Designing a minibinder against a DNA methyltransferase

The target is a DNA methyltransferase, possibly a single domain of it: MALATPKQGTRPTTDRTKEAIFSHLDSWGVLDDARVLDLFAGTGALGIEALSRGARELTAVEASRPAAALIGKTMAQLKRNRSWSSDLRAQVLVRKAEAVAAGTANAPYDVVFIDPPYIFATEDCNQLLAALAENGWVNAHSVIVLERSARSSEPAAPAGWEITQSRTYGETAVFYIEAVSADVESTDSEDTEPEDQRESENSAD

The starting binder: SDYTEPKSEEEYEEIVREYVIEQLEERGIPYTEEELDKLVAILMEGPQNQERFMRALEALERRKEAQQ

Predicted starting complex, target first:
């Protein structure tokens, strides 16, 4: 009897991984009225879940025409559902995520999902993260949720950003990436101001 | 947006079939035409059936792994 060798392949986001991500995001309150960007949308599972949890806008980016068509059909049905507000906005861009991120955003997103295919290298993720930060897709309040194979090397957050949490669910690692709070630094005001008035002020510029 | 709606139910079914094949090949799941047709039929019943489709896809994967 020949031993069967497990096939190497991509493992999709499981229902449990999705539930864990959204439980975490819900605990932060980041989904309420959120603008959501889903850069490797697939069937739209993550972005559509965000809408069901209170997000106001979804931009789903999907390069596969068949997958984009499924997202479009789902969005059309949801818009006909009376439980969905007419204020909800959802669109599908049939584009590569890299091409989208390389462009200049009109406005930042509050939550960005990045769930690329497993052949997408860690360095490609790093470049994508840098483009999002540089081109106005995110701001100081944004959360980036990056899903990777647990076997992949850890991503590097771009300058001004950091991985604030990482979690592993079976074969999937999830990284939460947020801006470093550079503006939190305030002068620790002592009650006392320099009271000395000196002629030396003339030596300034 | 580049998204263009299919012009007919037949065109939409071909797109769904392409999607199902993409999912099977990405996961390395071998399949028969009958198995493919059943998966396509789930999604053709309506977009609300995505969870049903994913469960059916995972069940097929488990059966094929058990046969190895």
């Amino acid at each position: 009897m020949a031993l069967a060798t497990p096939k190497q392949g991509t493992r999709p986001t499981t229902d449990r991984t999705k539930e864990a991500i959204f439980s975490h995001l819900d605990s932060w309150g980041v989904l309420d009225d959120a603008r959501v960007l889903d850069l490797f949308a697939g069937t739209g599972a993550l972005g559509i879940e965000a809408l069901s949890r209170g997000a106001r806008e979804l931009t789903a980016v999907e390069a596969s025409r068949p997958a984009a068509a499924l997202i479009g059909k789902t969005m059309a049905q949801l818009k006909r559902n009376r439980s969905w507000s007419s204020d909800l906005r959802a669109q599908v861009l049939v584009r590569k995520a890299e091409a989208v991120a390389a462009g200049t955003a009109n406005a930042p997103y509050d939550v960005v999902f990045i769930d690329p295919p497993y052949i997408f290298a860690t360095e490609d993720c790093n470049q994508l993260l840098a483009a999002l930060a540089e081109n106005g897709w995110v701001n100081a309040h944004s959360v980036i949720v990056l899903e990777r194979s647990a076997r992949s090397s850890e991503p590097a957050a771009p300058a001004g950003w950091e991985i604030t949490q990482s979690r592993t669910y079976g074969e999937t690692a999830v990284f939460y990436i947020e801006a470093v709070s550079a503006d939190v630094e305030s002068t620790d005001s002592e009650d006392t101001e320099p009271e000395d008035q000196r002629e030396s002020e003339n030596s300034a510029d | 947006s580049d998204y263009t709606e299919p012009k007919s139910e037949e065109e939409y079914e071909e797109i769904v079939r392409e999607y199902v094949i993409e999912q099977l090949e990405e996961r390395g799941i071998p399949y028969t035409e009958e198995e493919l047709d059943k998966l396509v039929a789930i999604l053709m019943e309506g977009p609300q059936n995505q969870e049903r489709f994913m469960r059916a896809l995972e069940a097929l994967e488990r059966r094929k792994e058990a046969q190895q």

All structures and binding outcomes here are a computer model's predictions, and none has been measured.

1. Q: The starting design is the first template, the best binder so far, on which each round builds. What comes of histidine in place of its Tyr19, in the first helix?

A: The mutation is predicted to be damaging and is dropped. Tyrosine rests against the target's Pro66, Ala67 and Leu70, whereas with histidine the model cannot place the binder reliably. A smaller, more polar ring is probably a poor cover for this nonpolar stretch of target helix.

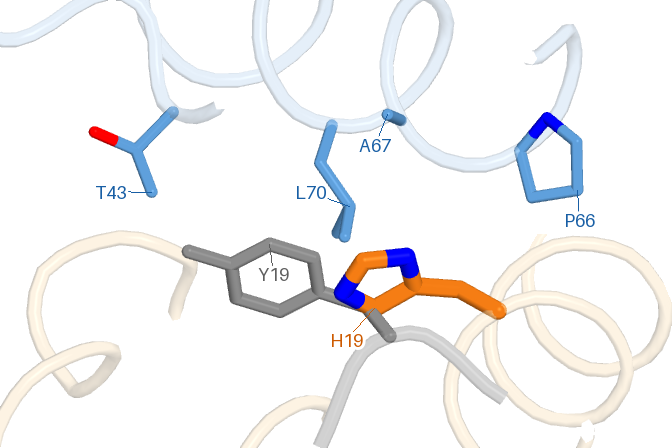
Histidine (orange) in place of Tyr19 (gray), with the target's Thr43, Pro66, Ala67 and Leu70 in blue. In every panel, a dashed line is a polar contact in that particular model; some don't hold up in repeat predictions, and the text doesn't count them.

2. Q: How does glutamate in place of Asp2, in the binder's opening loop, fare?

A: Predicted affinity is about the same, so the template stands. Aspartate lies against the target's Val94, while the longer glutamate only grazes Gln91, Val92 and Leu93. Binder Ser1 gains a backbone hydrogen bond with target Val94, and binder Tyr3 meets target Val92, which may make up for the loss.

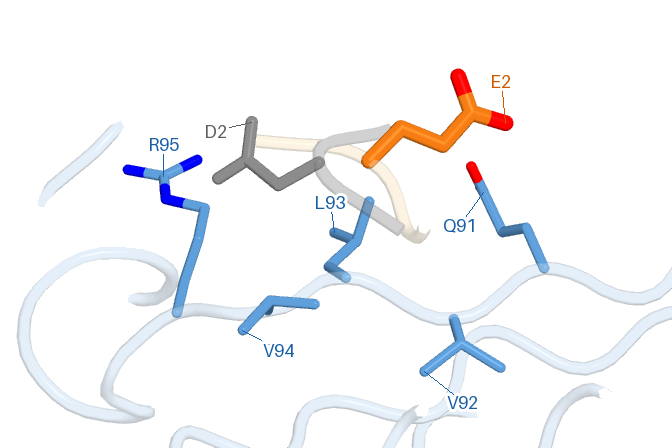
Glutamate in place of Asp2, beside target residues Gln91 to Arg95.

3. Q: What about valine in place of Ser1, the binder's first residue?

A: The model finds it tolerated, with no gain to carry forward. Serine hydrogen-bonds to the backbone of target Val92. Valine instead pairs backbone to backbone with target Val94, and binder Tyr3 picks up target Val92. A bond between backbones needs no particular side chain, which may explain why the hydroxyl is dispensable.

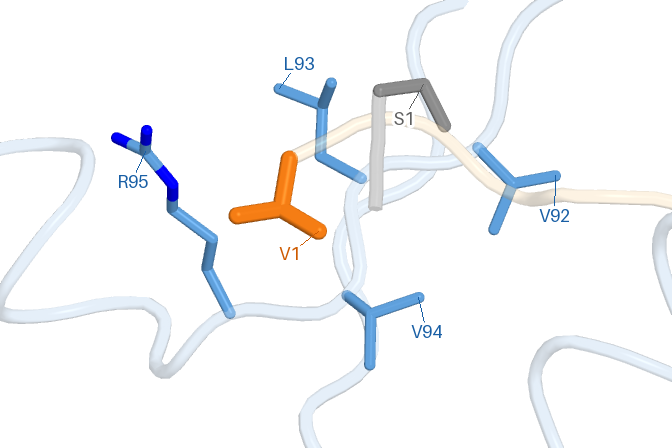
Valine in place of Ser1, with the target's Val92, Leu93, Val94 and Arg95.

4. Q: What follows from tyrosine in place of Glu11, in the binder's first helix?

A: The binder is less likely to bind, by the model, and Glu11 stays. No dependable pose emerges, although the glutamate has no lasting contact with the target to lose. Its negative charge might complement the target's nearby Arg65 from a distance, but the contacts do not explain the result.

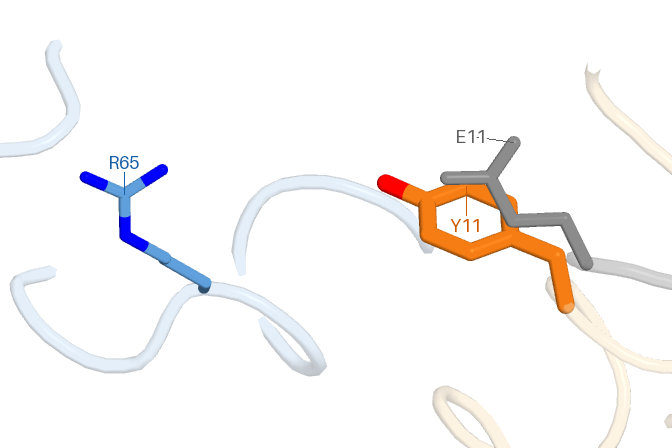
Tyrosine in place of Glu11, near the target's Arg65.

5. Q: One residue along that helix, how does the binder take phenylalanine in place of Tyr12?

A: The mutation is predicted to be tolerated, and the template is unchanged. Tyrosine sits against the target's Leu70 and Lys73; phenylalanine keeps Lys73 and trades Leu70 for Ala69. The six-carbon ring, which can lie along the hydrocarbon part of a lysine, seems to matter more than the hydroxyl.

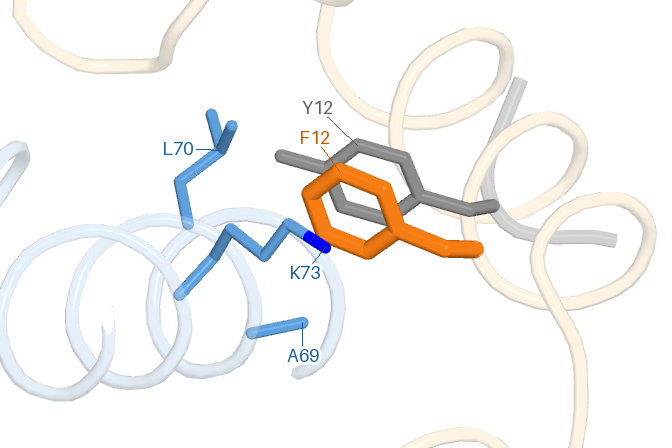
Phenylalanine in place of Tyr12, with the target's Ala69, Leu70 and Lys73.

6. Q: What does tyrosine in place of Leu43, in the binder's second helix, do?

A: Predicted affinity decreases, so the leucine is kept. It only brushes the target's Leu70, yet with tyrosine the binder's position becomes uncertain. So light a contact hardly accounts for this. Perhaps the large, rigid ring crowds the interface or disturbs the way the binder's own helices fit together.

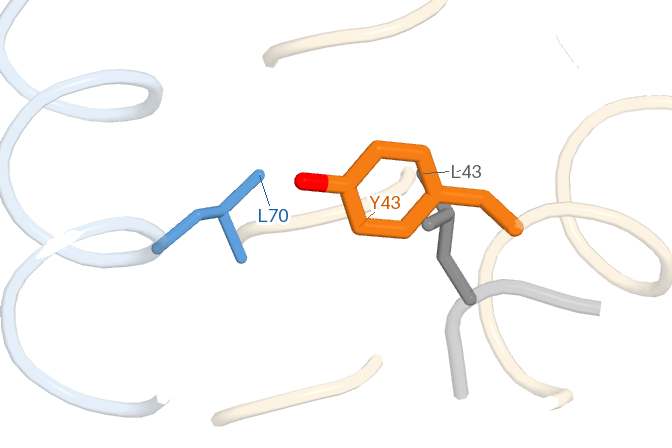
Tyrosine in place of Leu43, next to the target's Leu70.

7. Q: How does the binder do with isoleucine in place of Tyr19?

A: This mutation is predicted to be damaging and is set aside. The model finds no convincing arrangement to replace the one in which tyrosine covers the target's Pro66, Ala67 and Leu70. Isoleucine is nonpolar but short and branched, so hydrophobicity alone appears insufficient, and the site probably needs the reach of a broad, flat ring.

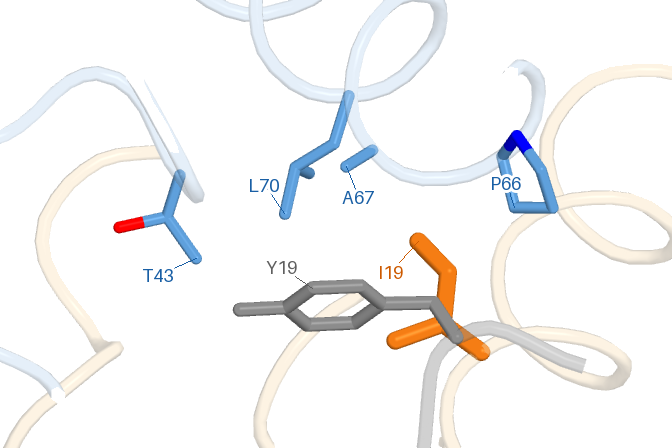
Isoleucine in place of Tyr19, with the target's Thr43, Pro66, Ala67 and Leu70.

8. Q: What is the effect of methionine in place of Gln68, the binder's last residue?

A: By the model, the binder is about as likely to bind as before, and the template stays. Neither side chain keeps in contact with the target, so polarity at this tip seems unimportant. Elsewhere, binder Tyr12 loses touch with target Leu70 at no evident cost.

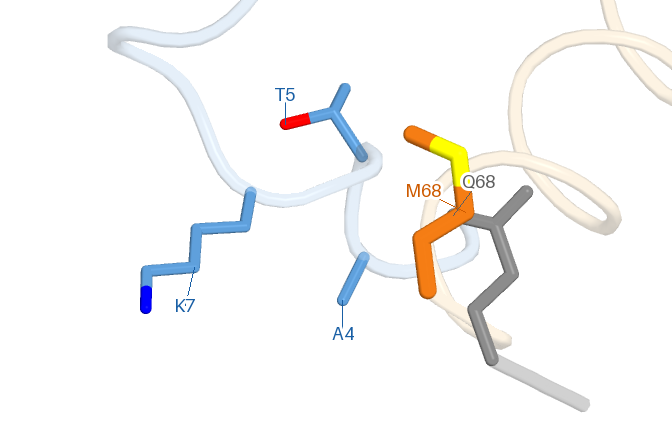
Methionine in place of Gln68, with the target's Ala4, Thr5 and Lys7.

9. Q: What happens with lysine in place of Glu61, in the binder's third helix?

A: Predicted affinity holds roughly steady, and the mutation is not adopted. The binder shifts on the target, but neither glutamate nor lysine forms a stable contact. Since even reversing the charge makes so little difference, this position probably lies outside the working interface.

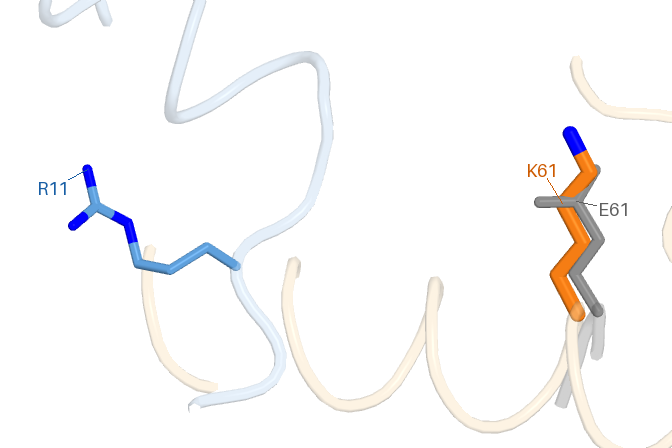
Lysine in place of Glu61, with the target's Arg11.

10. Q: How does arginine in place of Glu26, in the binder's first helix, turn out?

A: It is predicted to be tolerated, leaving the template as it is. Neither the acid nor the base engages the target consistently. Both are long, water-loving side chains that suit a helix, so either can presumably face the solvent here.

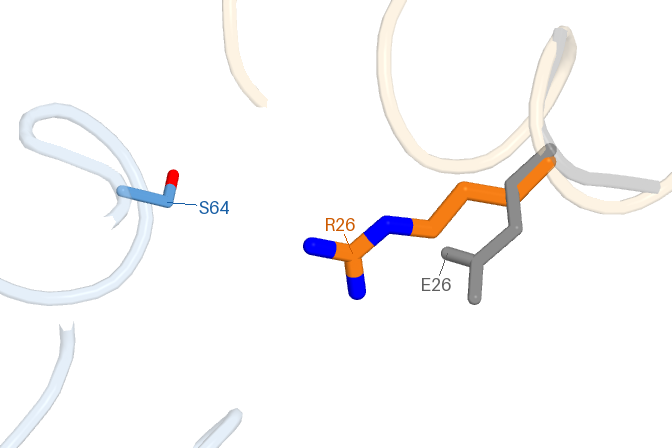
Arginine in place of Glu26, with the target's Ser64 and the old binder laid onto the new pose.

11. Q: What does the model make of histidine in place of Tyr12?

A: It judges the binder less likely to bind, and the tyrosine remains. The packing against target Leu70 and Lys73 gives way to a pose too uncertain to interpret. Because phenylalanine is tolerated here, the missing hydroxyl is an unlikely cause. Histidine's ring is more plausibly too small and polar for this surface.

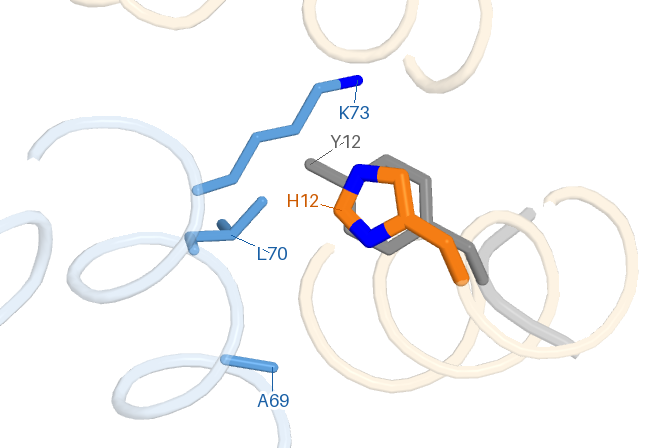
Histidine in place of Tyr12, with the target's Ala69, Leu70 and Lys73.

12. Q: And leucine in place of the binder's Glu11?

A: Predicted affinity decreases, and the mutation is discarded. As with tyrosine, replacing a glutamate that has no steady partner on the target leaves the binder without a trustworthy pose. Leucine suits helices and is smaller than tyrosine, so the common problem may be lost charge or added hydrophobic surface, though the contacts cannot settle this.

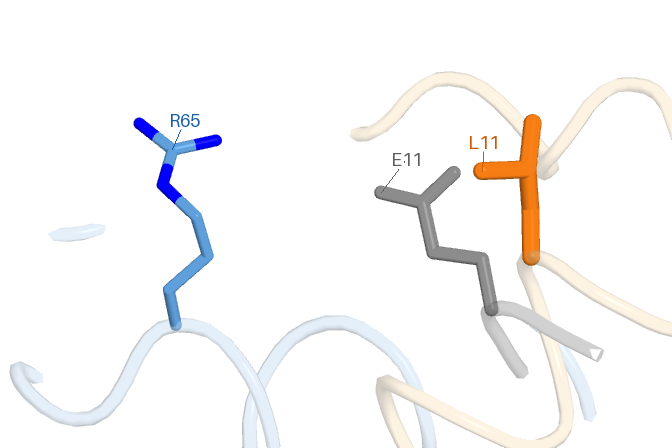
Leucine in place of Glu11, near the target's Arg65.

13. Q: What results from glutamine in place of the binder's Ser1?

A: There is little change in predicted affinity, so serine stays. The hydrogen bond to target Val92 is exchanged for a backbone pairing with Val94, as it is with valine. Binder Tyr3 also reaches target Val92, and binder Glu51 comes against target Asp15. That meeting of two acids may offset any benefit.

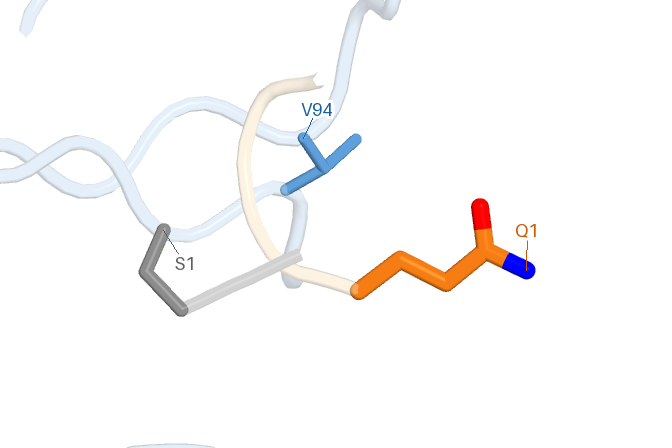
Glutamine in place of Ser1, with the target's Val94 and the old binder laid onto the new pose.

14. Q: Where does phenylalanine in place of Glu61 leave the binder?

A: It is about as likely to bind, by the model, and the template does not change. Glutamate has no regular contact with the target, and the ring merely skims the target's Pro6 as the pose shifts. A hydrophobic side chain presumably adds little without a surface to bury itself against.

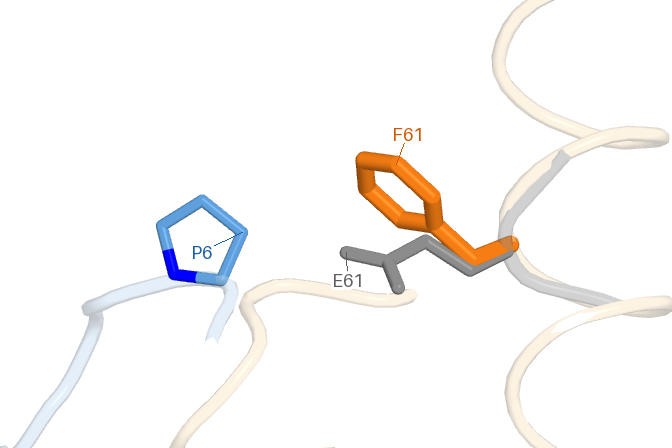
Phenylalanine in place of Glu61, with the target's Pro6 and the old binder laid onto the new pose.

15. Q: How does asparagine in place of the binder's Ser1 compare?

A: This mutation is predicted to be tolerated but is not taken up. Instead of bonding to target Val92, the residue pairs its backbone with Val94 and leans on Arg95. The pose moves, and binder Gln50 gains a hydrogen bond to the backbone of target Thr43. Valine, glutamine and asparagine all fare alike, suggesting that the side chain here matters little.

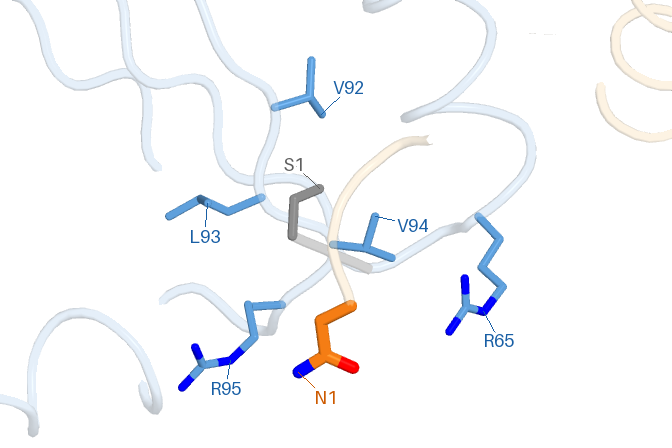
Asparagine in place of Ser1, with the target's Arg65 and Val92 to Arg95.

16. Q: What comes of asparagine in place of Gly46, in the loop between the binder's second and third helices?

A: Predicted affinity increases greatly, and this design becomes the template. Neither glycine nor asparagine holds a contact with the target, so the effect looks indirect. Next door, binder Pro47 gains target Leu70 and loses Gln77, while binder Tyr12 lets go of target Leu70. Binder Tyr3 adds target Val92, and binder Glu9 forms a salt bridge with target Lys73. Asparagine is less flexible than glycine yet suits tight turns, so it may steady the loop in a shape that seats the binder better.

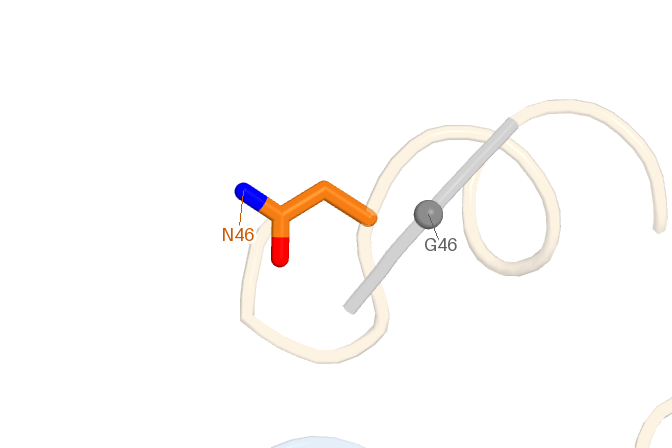
Asparagine in place of Gly46, with no target residue close enough to be drawn.

17. Q: With Asn46 in the template, what does leucine in place of Ile15, in the first helix, do?

A: The mutation is predicted to be advantageous and joins Asn46 in the template. Isoleucine packs against the target's Pro66 and Ala69; leucine keeps both and extends to Arg65. Binder Tyr12 also gains target Ala69. Leucine branches farther from the backbone and generally favors helices more, and either property could give a closer fit.

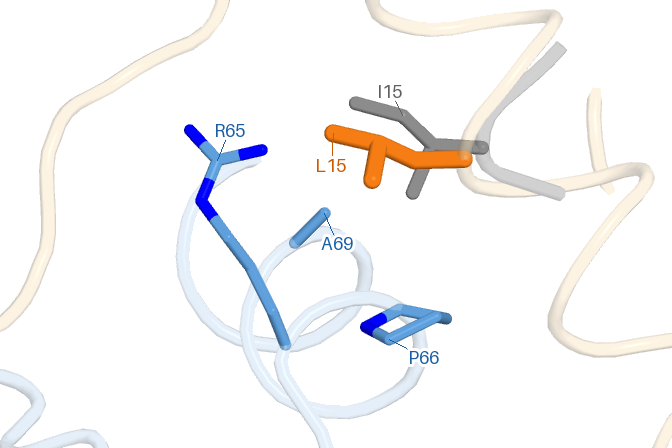
Leucine in place of Ile15, with the target's Arg65, Pro66 and Ala69.

18. Q: On the template carrying Asn46 and Leu15, how does lysine in place of Tyr19 fare?

A: The binder is far less likely to bind, by the model, so Tyr19 is retained. Here the tyrosine spans the target's Thr43, Pro66, Ala67 and Leu70, and with lysine no credible pose is found. Lysine has length, but it is flexible and brings a charge to a largely nonpolar patch. Like histidine and isoleucine, it probably cannot stand in for the broad ring.

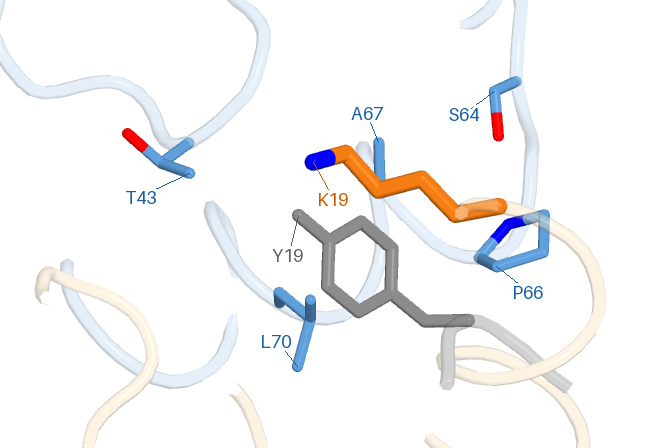
Lysine in place of Tyr19, with the target's Thr43, Ser64, Pro66, Ala67 and Leu70.

The best design overall carries asparagine in place of Gly46 and leucine in place of Ile15. The model is confident of its interface and rates it far more likely to bind than the starting design.

Its sequence: SDYTEPKSEEEYEELVREYVIEQLEERGIPYTEEELDKLVAILMENPQNQERFMRALEALERRKEAQQ

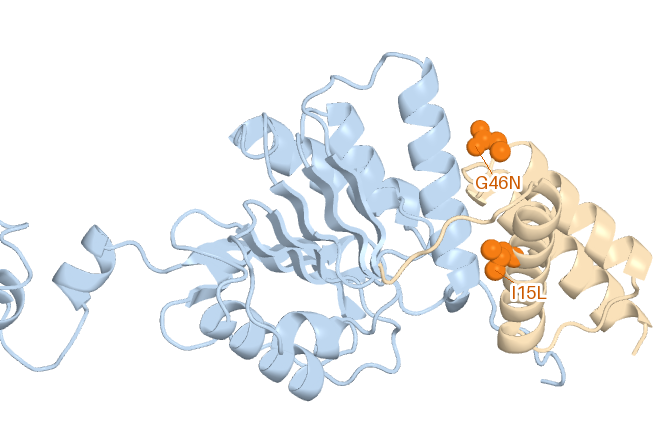
The whole final complex, with the target in pale blue, the binder in pale orange and the changed side chains, Leu15 and Asn46, as orange spheres.

The predictions favor a binder that covers the target helix from Arg65 to Gln77 with well-fitted, mostly nonpolar side chains. On the binder, that means tyrosine at position 19 over target Thr43, Pro66, Ala67 and Leu70, leucine at 15 against Arg65, Pro66 and Ala69, and tyrosine or phenylalanine at 12 against Ala69 and Lys73. Asparagine is strongly preferred to glycine at binder position 46, apparently for its effect on the loop.

Other binder residues complete the modelled interface, though no mutation tests them. Tyr3 bridges the target's helix and its Val92 and Val94, while Pro47 lies on target Leu70, Lys73, Thr74 and Gln77. Among the polar contacts, binder Glu9 pairs with target Lys73, Glu22 hydrogen-bonds to target Ser64, Thr4 to target Arg65, and Gln48 to target Thr43 and Thr74. Binder Glu51 sits close to the like-charged target Asp15, a possible weak point.

The predictions argue against histidine, isoleucine or lysine at binder position 19, histidine at 12, tyrosine at 43, and tyrosine or leucine in place of Glu11. They are largely indifferent to the mutations tried at positions 1, 2, 26, 61 and 68.